# Side-chain swaps in a minibinder against a putative bacterial aldolase

A proline in a loop of the target marks the binding site, where side chains from two binder helices converge on its ring. The target is a putative bacterial 4-hydroxy-4-methyl-2-oxoglutarate aldolase, and its partner is a 70-residue minibinder.

Target sequence: MITPNKTAEILGKFPTATIYEAAGKVGDMSPNIRPIVPEKSLSGIAYTVKIFPNDTKAVILALEEAPKGSVLVIDAGGTNRSAVWGGSSSLVSSIRGIAGCVTNGSVRDVRELIKIGIPVYAAGISPRGTLKNHEGWSKKTISVGGVSISTGDYIIADEDGVLVVEASMGIKLCELAEKQFEAEHLREKRIKMGETLSTILGIEKSGN

Starting binder sequence: MKKEKLTKAMKKNVVLYTAIYVDENGLDYEKALEMGKEFLEESYGVEEMDEEFKEMLKERLKEQEEERKR

In silico complex, binder last:
Amino acid sequence: MITPNKTAEILGKFPTATIYEAAGKVGDMSPNIRPIVPEKSLSGIAYTVKIFPNDTKAVILALEEAPKGSVLVIDAGGTNRSAVWGGSSSLVSSIRGIAGCVTNGSVRDVRELIKIGIPVYAAGISPRGTLKNHEGWSKKTISVGGVSISTGDYIIADEDGVLVVEASMGIKLCELAEKQFEAEHLREKRIKMGETLSTILGIEKSGN
Amino acid sequence: MKKEKLTKAMKKNVVLYTAIYVDENGLDYEKALEMGKEFLEESYGVEEMDEEFKEMLKERLKEQEEERKR
């Protein structure tokens, strides 16, 4: 029996596009949520956070409480005017084993984020800070990037974007993703051997 | 790495993660305890489940089962 963290690790070995196909073409977040730290893929267990707009007390509490291997998925409450994540958040993450951050909000301290190396995916960049007065909400189902996320779901992300895998599908998807990955490699060999892509994919051609 | 003292909030997080995994994969209580122990160790470096954790897990799993019967 494998643990949730091991499941996330296995899923993270595959490209998001491969997992998307294996999952039945679901779970992809809006493409406006982009990697802020280049060449740093992300895998982990969603720990959901919803902030009161422009107030990151909930993020700070989550950074201190979330289990190792968690991805903080932050719903910024309908605005990206202020940064909900910065250098201090990434530094705490590196110390406590938080796997990364995904948000529909903005982030700041980009040079420091890159130096620290914790993966961060966001909808914007802004130097503006927040208040820290409202506890917000954690571990509730939220919507980020047009996808519903519950705590315990898997977050996989790379340069193509962010993918959400429902908790119930994680172990099965490890097997399906491996099969999809192998099929993709076989397709590459067939192309190199001269087969047409339409033949490989079974695309019907007109019979003229 | 220093062994963290397990707070009640940390225990609740592991109970929640474990219970979700158990429910979604159809695991019985014995396997739920095994998963909970492994997740406590992975998350916070704790090797032993105390009685509070076990009771919290048992109560959460009972709640989930009752919710499914509705």

Every structure and binding outcome here comes from prediction, not measurement. Each candidate is compared with the parent sequence, the best design up to that point, and its swaps carry forward only if it becomes the new parent.

## 1. Tyrosine 21 to aspartate

Binder Tyr21, in helix 1, hydrogen-bonds to the backbone of target Ile2 and rests against Pro4 and Ile171. Introducing aspartate brings a decline in predicted binding. No reliable binding mode emerges, plausibly because the short, charged side chain gives up these contacts and nothing replaces them.

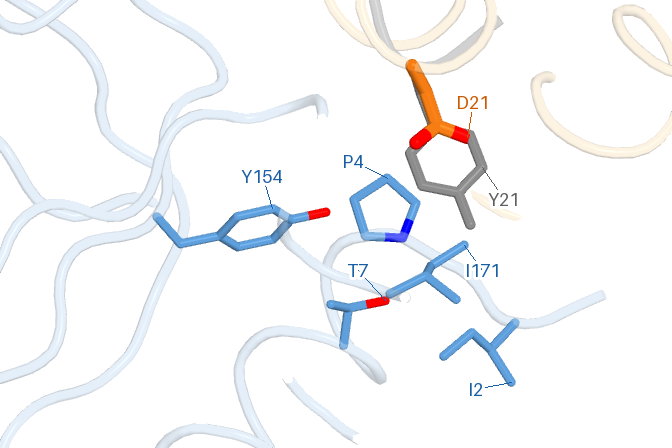
Tyrosine 21 to aspartate, overlaid on the parent pose near target Ile2, Pro4 and Ile171, with the old side chain gray, the new one orange and target residues blue. Dashes in these pictures mark polar contacts in a single prediction; the description keeps to bonds found in a majority of the models.

## 2. Tyrosine 21 to glutamine, asparagine 25 to glutamine, lysine 31 to glutamate

Binder Tyr21 now changes alongside Asn25, which grazes target Ile171, and Lys31 of helix 2, which has no steady target contact. The likely effect is that modelled binding gets much stronger, and this candidate becomes the parent sequence.

Gln21 stays against target Pro4, while Gln25 takes over the Ile2 backbone hydrogen bond and the Ile171 contact. Glu31 just reaches target Met1, and binder Tyr17 loses its hydrogen bond to target Ser70. Glutamine's extra length at position 25 may bring its amide within reach of the backbone, although no single swap can be credited.

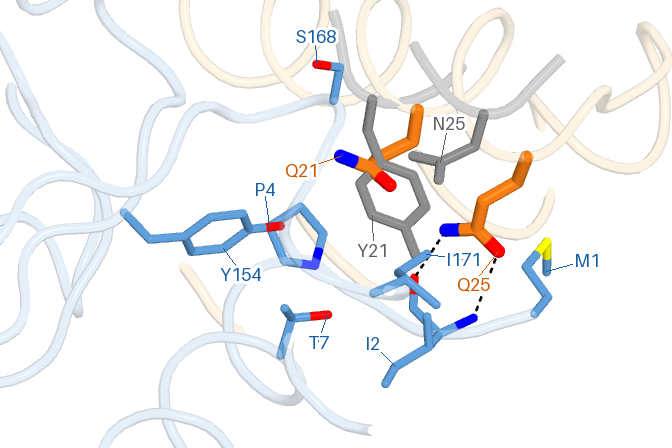
Tyrosine 21 and asparagine 25 to glutamine, near target Ile2, Pro4 and Ile171.

## 3. Methionine 35 to tryptophan

Binder Met35, in helix 2, lies against target Met1. Tryptophan seems to diminish predicted affinity sharply. It adds contacts with target Thr3, Pro4 and the Ile2 backbone, but others are lost, including that of binder Asn13 with target Pro67, the site's landmark proline. The bulky ring may shift the helices on the target.

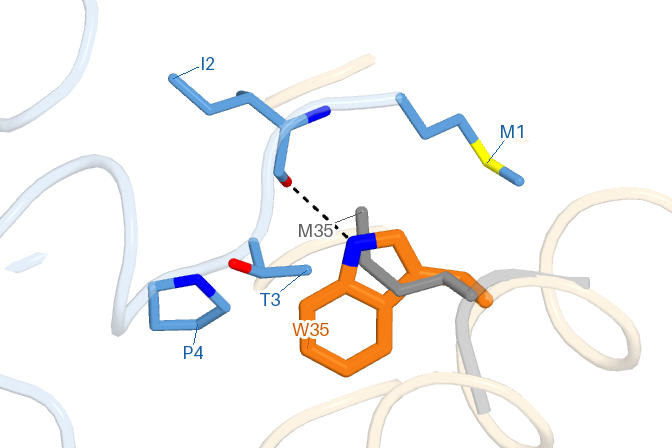
Methionine 35 to tryptophan, beside target Met1 through Pro4.

## 4. Glutamine 25 to leucine, glutamate 31 to leucine, glutamate 42 to arginine

Binder Gln25 bonds to the target's Ile2 backbone, Glu31 brushes Met1, and Glu42, in helix 2, hydrogen-bonds to target Thr3 and Asn5. Introduce these swaps and the result is a steep decline in predicted binding, with no dependable placement. Neither leucine nor arginine has a side chain suited to accepting hydrogen bonds, and leucine cannot donate them either, so lost polar contacts are a plausible cause.

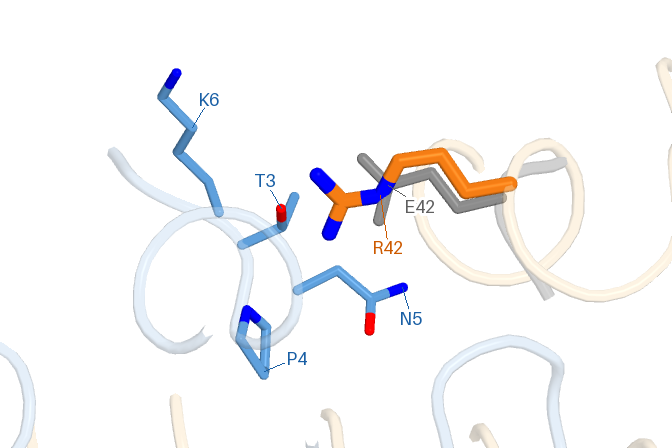
Glutamate 42 to arginine, overlaid on the parent pose near target Thr3 and Asn5.

## 5. Serine 43 to histidine, tyrosine 44 to alanine

Both helix 2 residues touch target Pro67. Ser43 also shares a backbone hydrogen bond with target Lys68, while Tyr44 meets target Ala66 and bonds to the Glu65 backbone. The expected effect is much weaker binding, and the binder's position becomes uncertain. Alanine removes the aromatic ring and histidine may crowd the loop, but their effects cannot be separated.

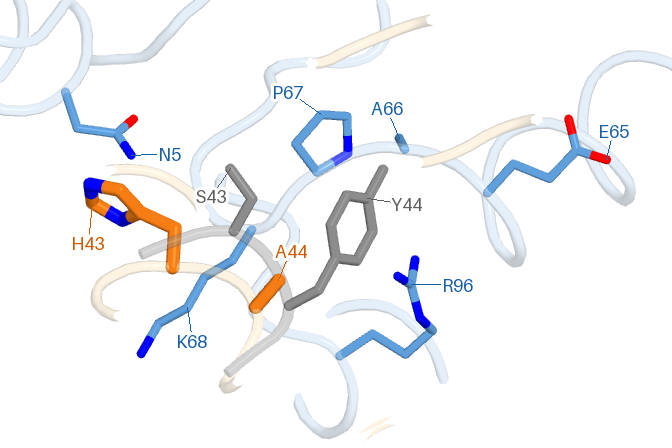
Serine 43 to histidine and tyrosine 44 to alanine, overlaid on the parent pose beside target Glu65 through Lys68.

## 6. Glutamate 42 to glycine

Binder Glu42, the hydrogen-bond partner of target Thr3 and Asn5, now changes alone. Glycine appears to diminish computed affinity greatly, leaving no convincing complex. The carboxylate probably anchors the binder at the start of a target helix, and glycine may also loosen the binder's own helix.

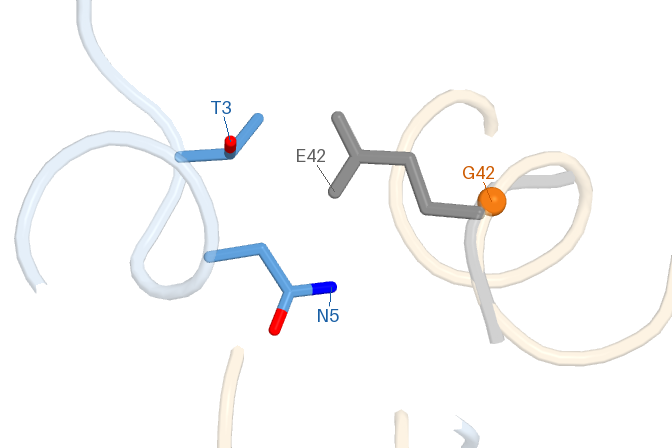
Glutamate 42 to glycine, overlaid on the parent pose near target Thr3 and Asn5.

## 7. Glutamine 25 to isoleucine

Binder Gln25 bonds to the backbone of target Ile2 and leans on Ile171. Introducing isoleucine gives a large decline in predicted binding, with no settled arrangement. A hydrocarbon side chain cannot satisfy a polar backbone group, which suggests that the amide matters here.

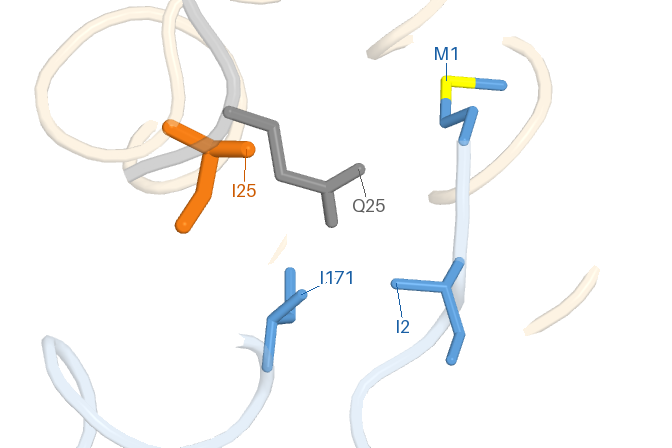
Glutamine 25 to isoleucine, overlaid on the parent pose near target Ile2 and Ile171.

## 8. Glutamate 4 to tryptophan, tyrosine 17 to leucine, methionine 35 to glutamine

Glu4, in a binder loop, forms a salt bridge with target Arg96. Tyr17, in helix 1, sits among target Ile45, Pro67, Thr151 and Gly152 and bonds to the Ala46 backbone, while Met35 touches target Met1. The likely effect is that modelled binding gets much weaker. The binder no longer docks reliably, and the lost charge, ring or nonpolar contact could each contribute.

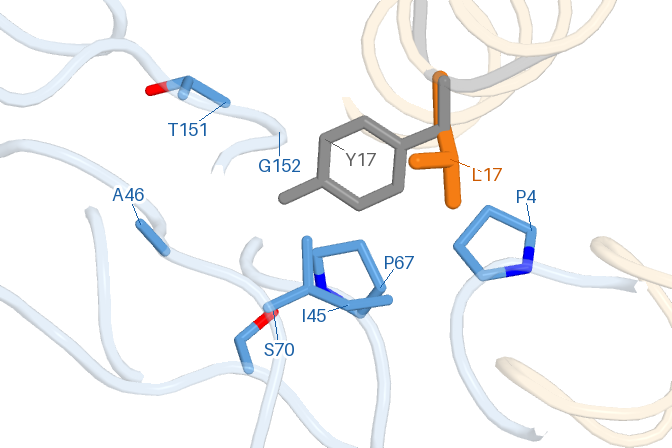
Tyrosine 17 to leucine, overlaid on the parent pose among target Ile45, Pro67 and Thr151.

## 9. Glutamate 31 to phenylalanine

Binder Glu31 makes only glancing contact with target Met1. Phenylalanine seems to diminish predicted affinity severely, and no trustworthy binding mode remains. So slight a contact does not explain the loss.

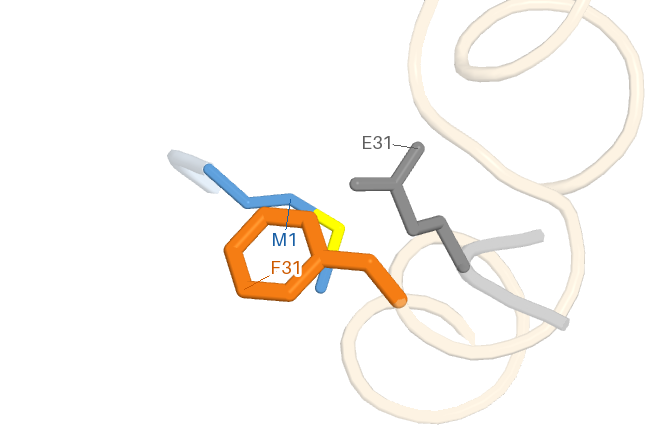
Glutamate 31 to phenylalanine, overlaid on the parent pose beside target Met1.

## 10. Alanine 9 to asparagine, lysine 12 to glutamate

In binder helix 1, Ala9 touches target Glu65 and Lys12 skims target Lys139. Introduce both swaps and predicted binding improves, making this the parent sequence.

Asn9 hydrogen-bonds to target Glu65 and Lys139, and Glu12 forms a salt bridge with that lysine. Binder Thr7 and Met10 also engage Glu65. The gain probably reflects this polar network and the replacement of charge repulsion with attraction, though neither swap is tested alone.

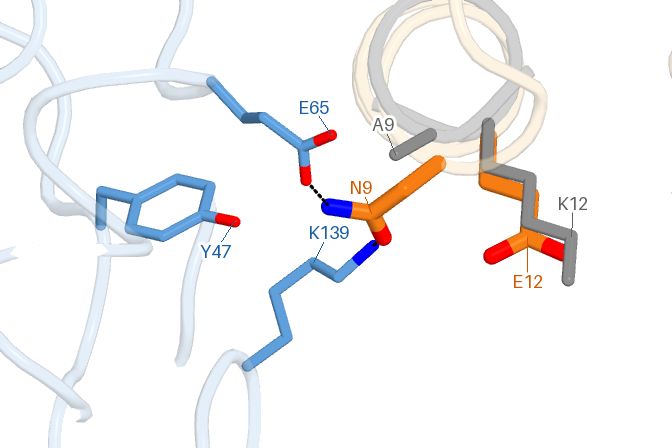
Alanine 9 to asparagine and lysine 12 to glutamate, near target Glu65 and Lys139.

## 11. Glutamate 4 to isoleucine, asparagine 13 to phenylalanine, tyrosine 17 to phenylalanine

Binder Glu4 pairs with target Arg96, Asn13 in helix 1 hydrogen-bonds to target Lys139 and the Glu65 backbone, and Tyr17 bonds to the target's Ala46 backbone. The swaps appear to diminish computed affinity greatly. All these polar links disappear, although Phe13 meets target Tyr47, Pro67 and Thr151, and Phe17 keeps its packing except against Pro67. Nonpolar contact apparently cannot make up for the combined loss.

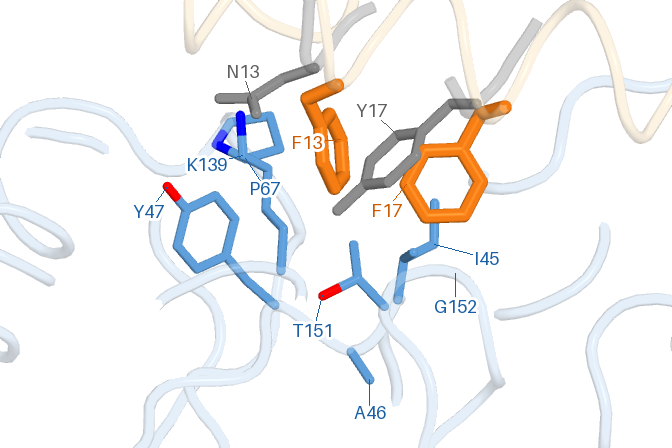
Asparagine 13 and tyrosine 17 to phenylalanine, near target Ile45, Tyr47, Pro67 and Thr151.

## 12. Phenylalanine 39 to isoleucine

Binder Phe39, in helix 2, rests on target Pro4 and Ile45. The expected effect of isoleucine is stronger binding, and this candidate becomes the parent sequence. Ile39 contacts target Thr3 and Pro4, binder Met35 gains target Thr3, and Glu31 settles against target Met1, although Glu42 loses its bond to target Asn5. The smaller side chain may let helix 2 fit the target's N-terminus more closely.

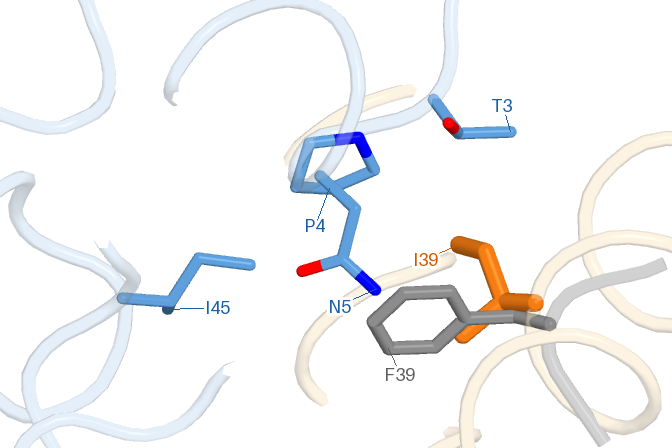
Phenylalanine 39 to isoleucine, near target Thr3, Pro4 and Ile45.

## 13. Methionine 10 to glutamate, tyrosine 17 to aspartate, serine 43 to isoleucine

Binder Met10 touches target Glu65, while Tyr17 and Ser43 both meet target Pro67. Introducing these swaps produces a steep decline in predicted binding, with no well-defined complex. Possible causes include repulsion between Glu10 and target Glu65, a charge buried where the ring was, and crowding at position 43.

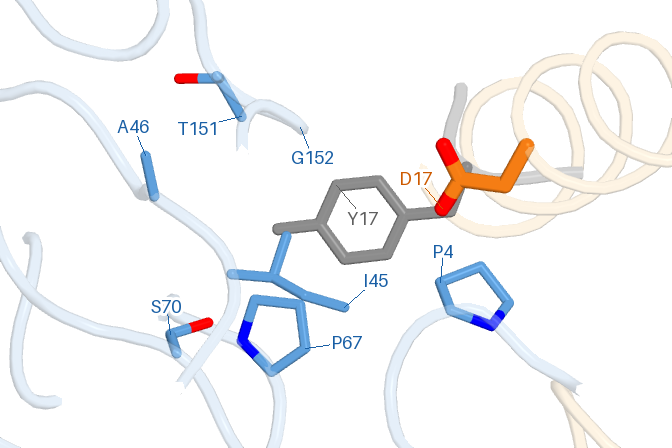
Tyrosine 17 to aspartate, among target Ile45, Pro67 and Thr151.

## 14. Asparagine 13 to arginine, glutamate 38 to tyrosine

Binder Asn13 bonds to target Glu65 and Lys139, and Glu38, in helix 2, lies against target Thr3. The likely effect is much weaker modelled binding, and the binder cannot be placed with confidence. A long, positive arginine probably fits poorly beside Lys139, though the tyrosine may contribute.

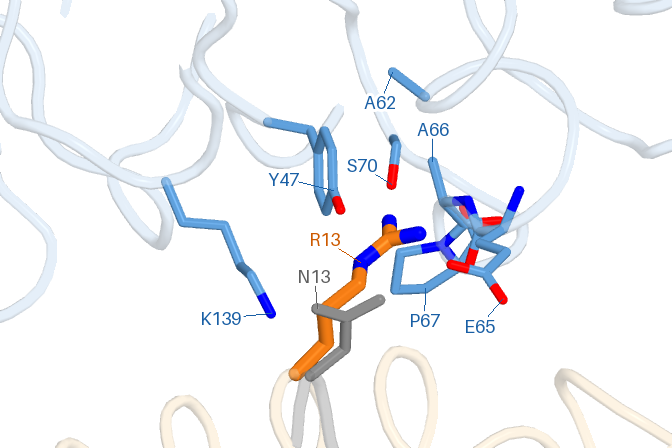
Asparagine 13 to arginine, overlaid on the parent pose near target Glu65, Pro67 and Lys139.

## 15. Tyrosine 17 to phenylalanine

In this parent, Tyr17 contacts target Ile45, Pro67, Thr151 and Gly152 without a hydrogen bond. Phenylalanine seems to leave predicted affinity about intact, and the parent sequence stays. The ring keeps the same neighbours, so the hydroxyl appears dispensable. The loss in candidate 11 therefore probably owes more to position 4 or 13.

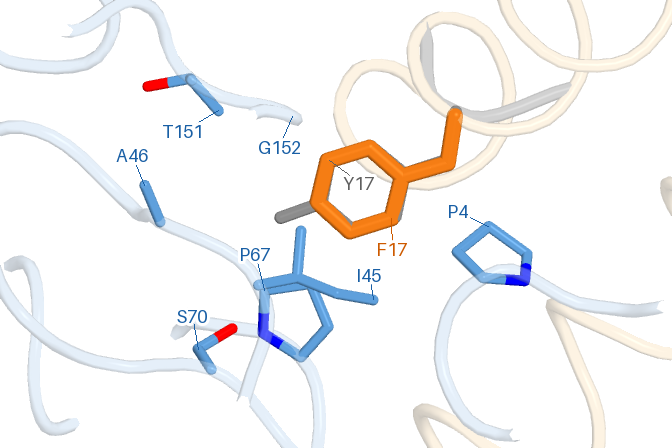
Tyrosine 17 to phenylalanine, among target Ile45, Pro67, Thr151 and Gly152.

## What the predictions favor

Candidate 12 ranks highest, with far better predicted binding than the start. It carries Asn9, Glu12, Gln21, Gln25, Glu31 and Ile39.

Final binder sequence: MKKEKLTKNMKENVVLYTAIQVDEQGLDYEEALEMGKEILEESYGVEEMDEEFKEMLKERLKEQEEERKR

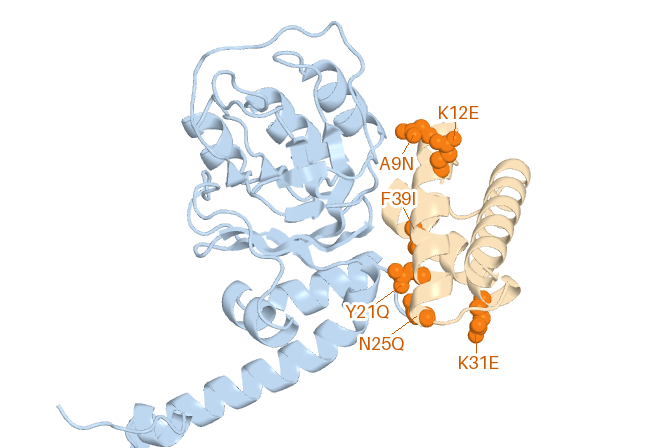
The final complex, with the target pale blue, the binder pale orange and side chains that differ from the start as orange spheres.

Around target Pro67, the predictions favor an aromatic ring at binder position 17, with Ser43 and Tyr44 retained. Target Glu65 and Lys139 suit small amides at positions 9 and 13 and an acid at 12. These preferences rest largely on combined swaps.

Along the target's N-terminus, single swaps support glutamine at 25 and glutamate at 42 for hydrogen bonding, and medium-sized nonpolar side chains at 35 and 39. The predictions argue against aromatic bulk at 31, 35 or 39, aspartate at 21, positive charge facing target Lys139, and trading the hydrogen bonds at 13 or 25 for nonpolar contact.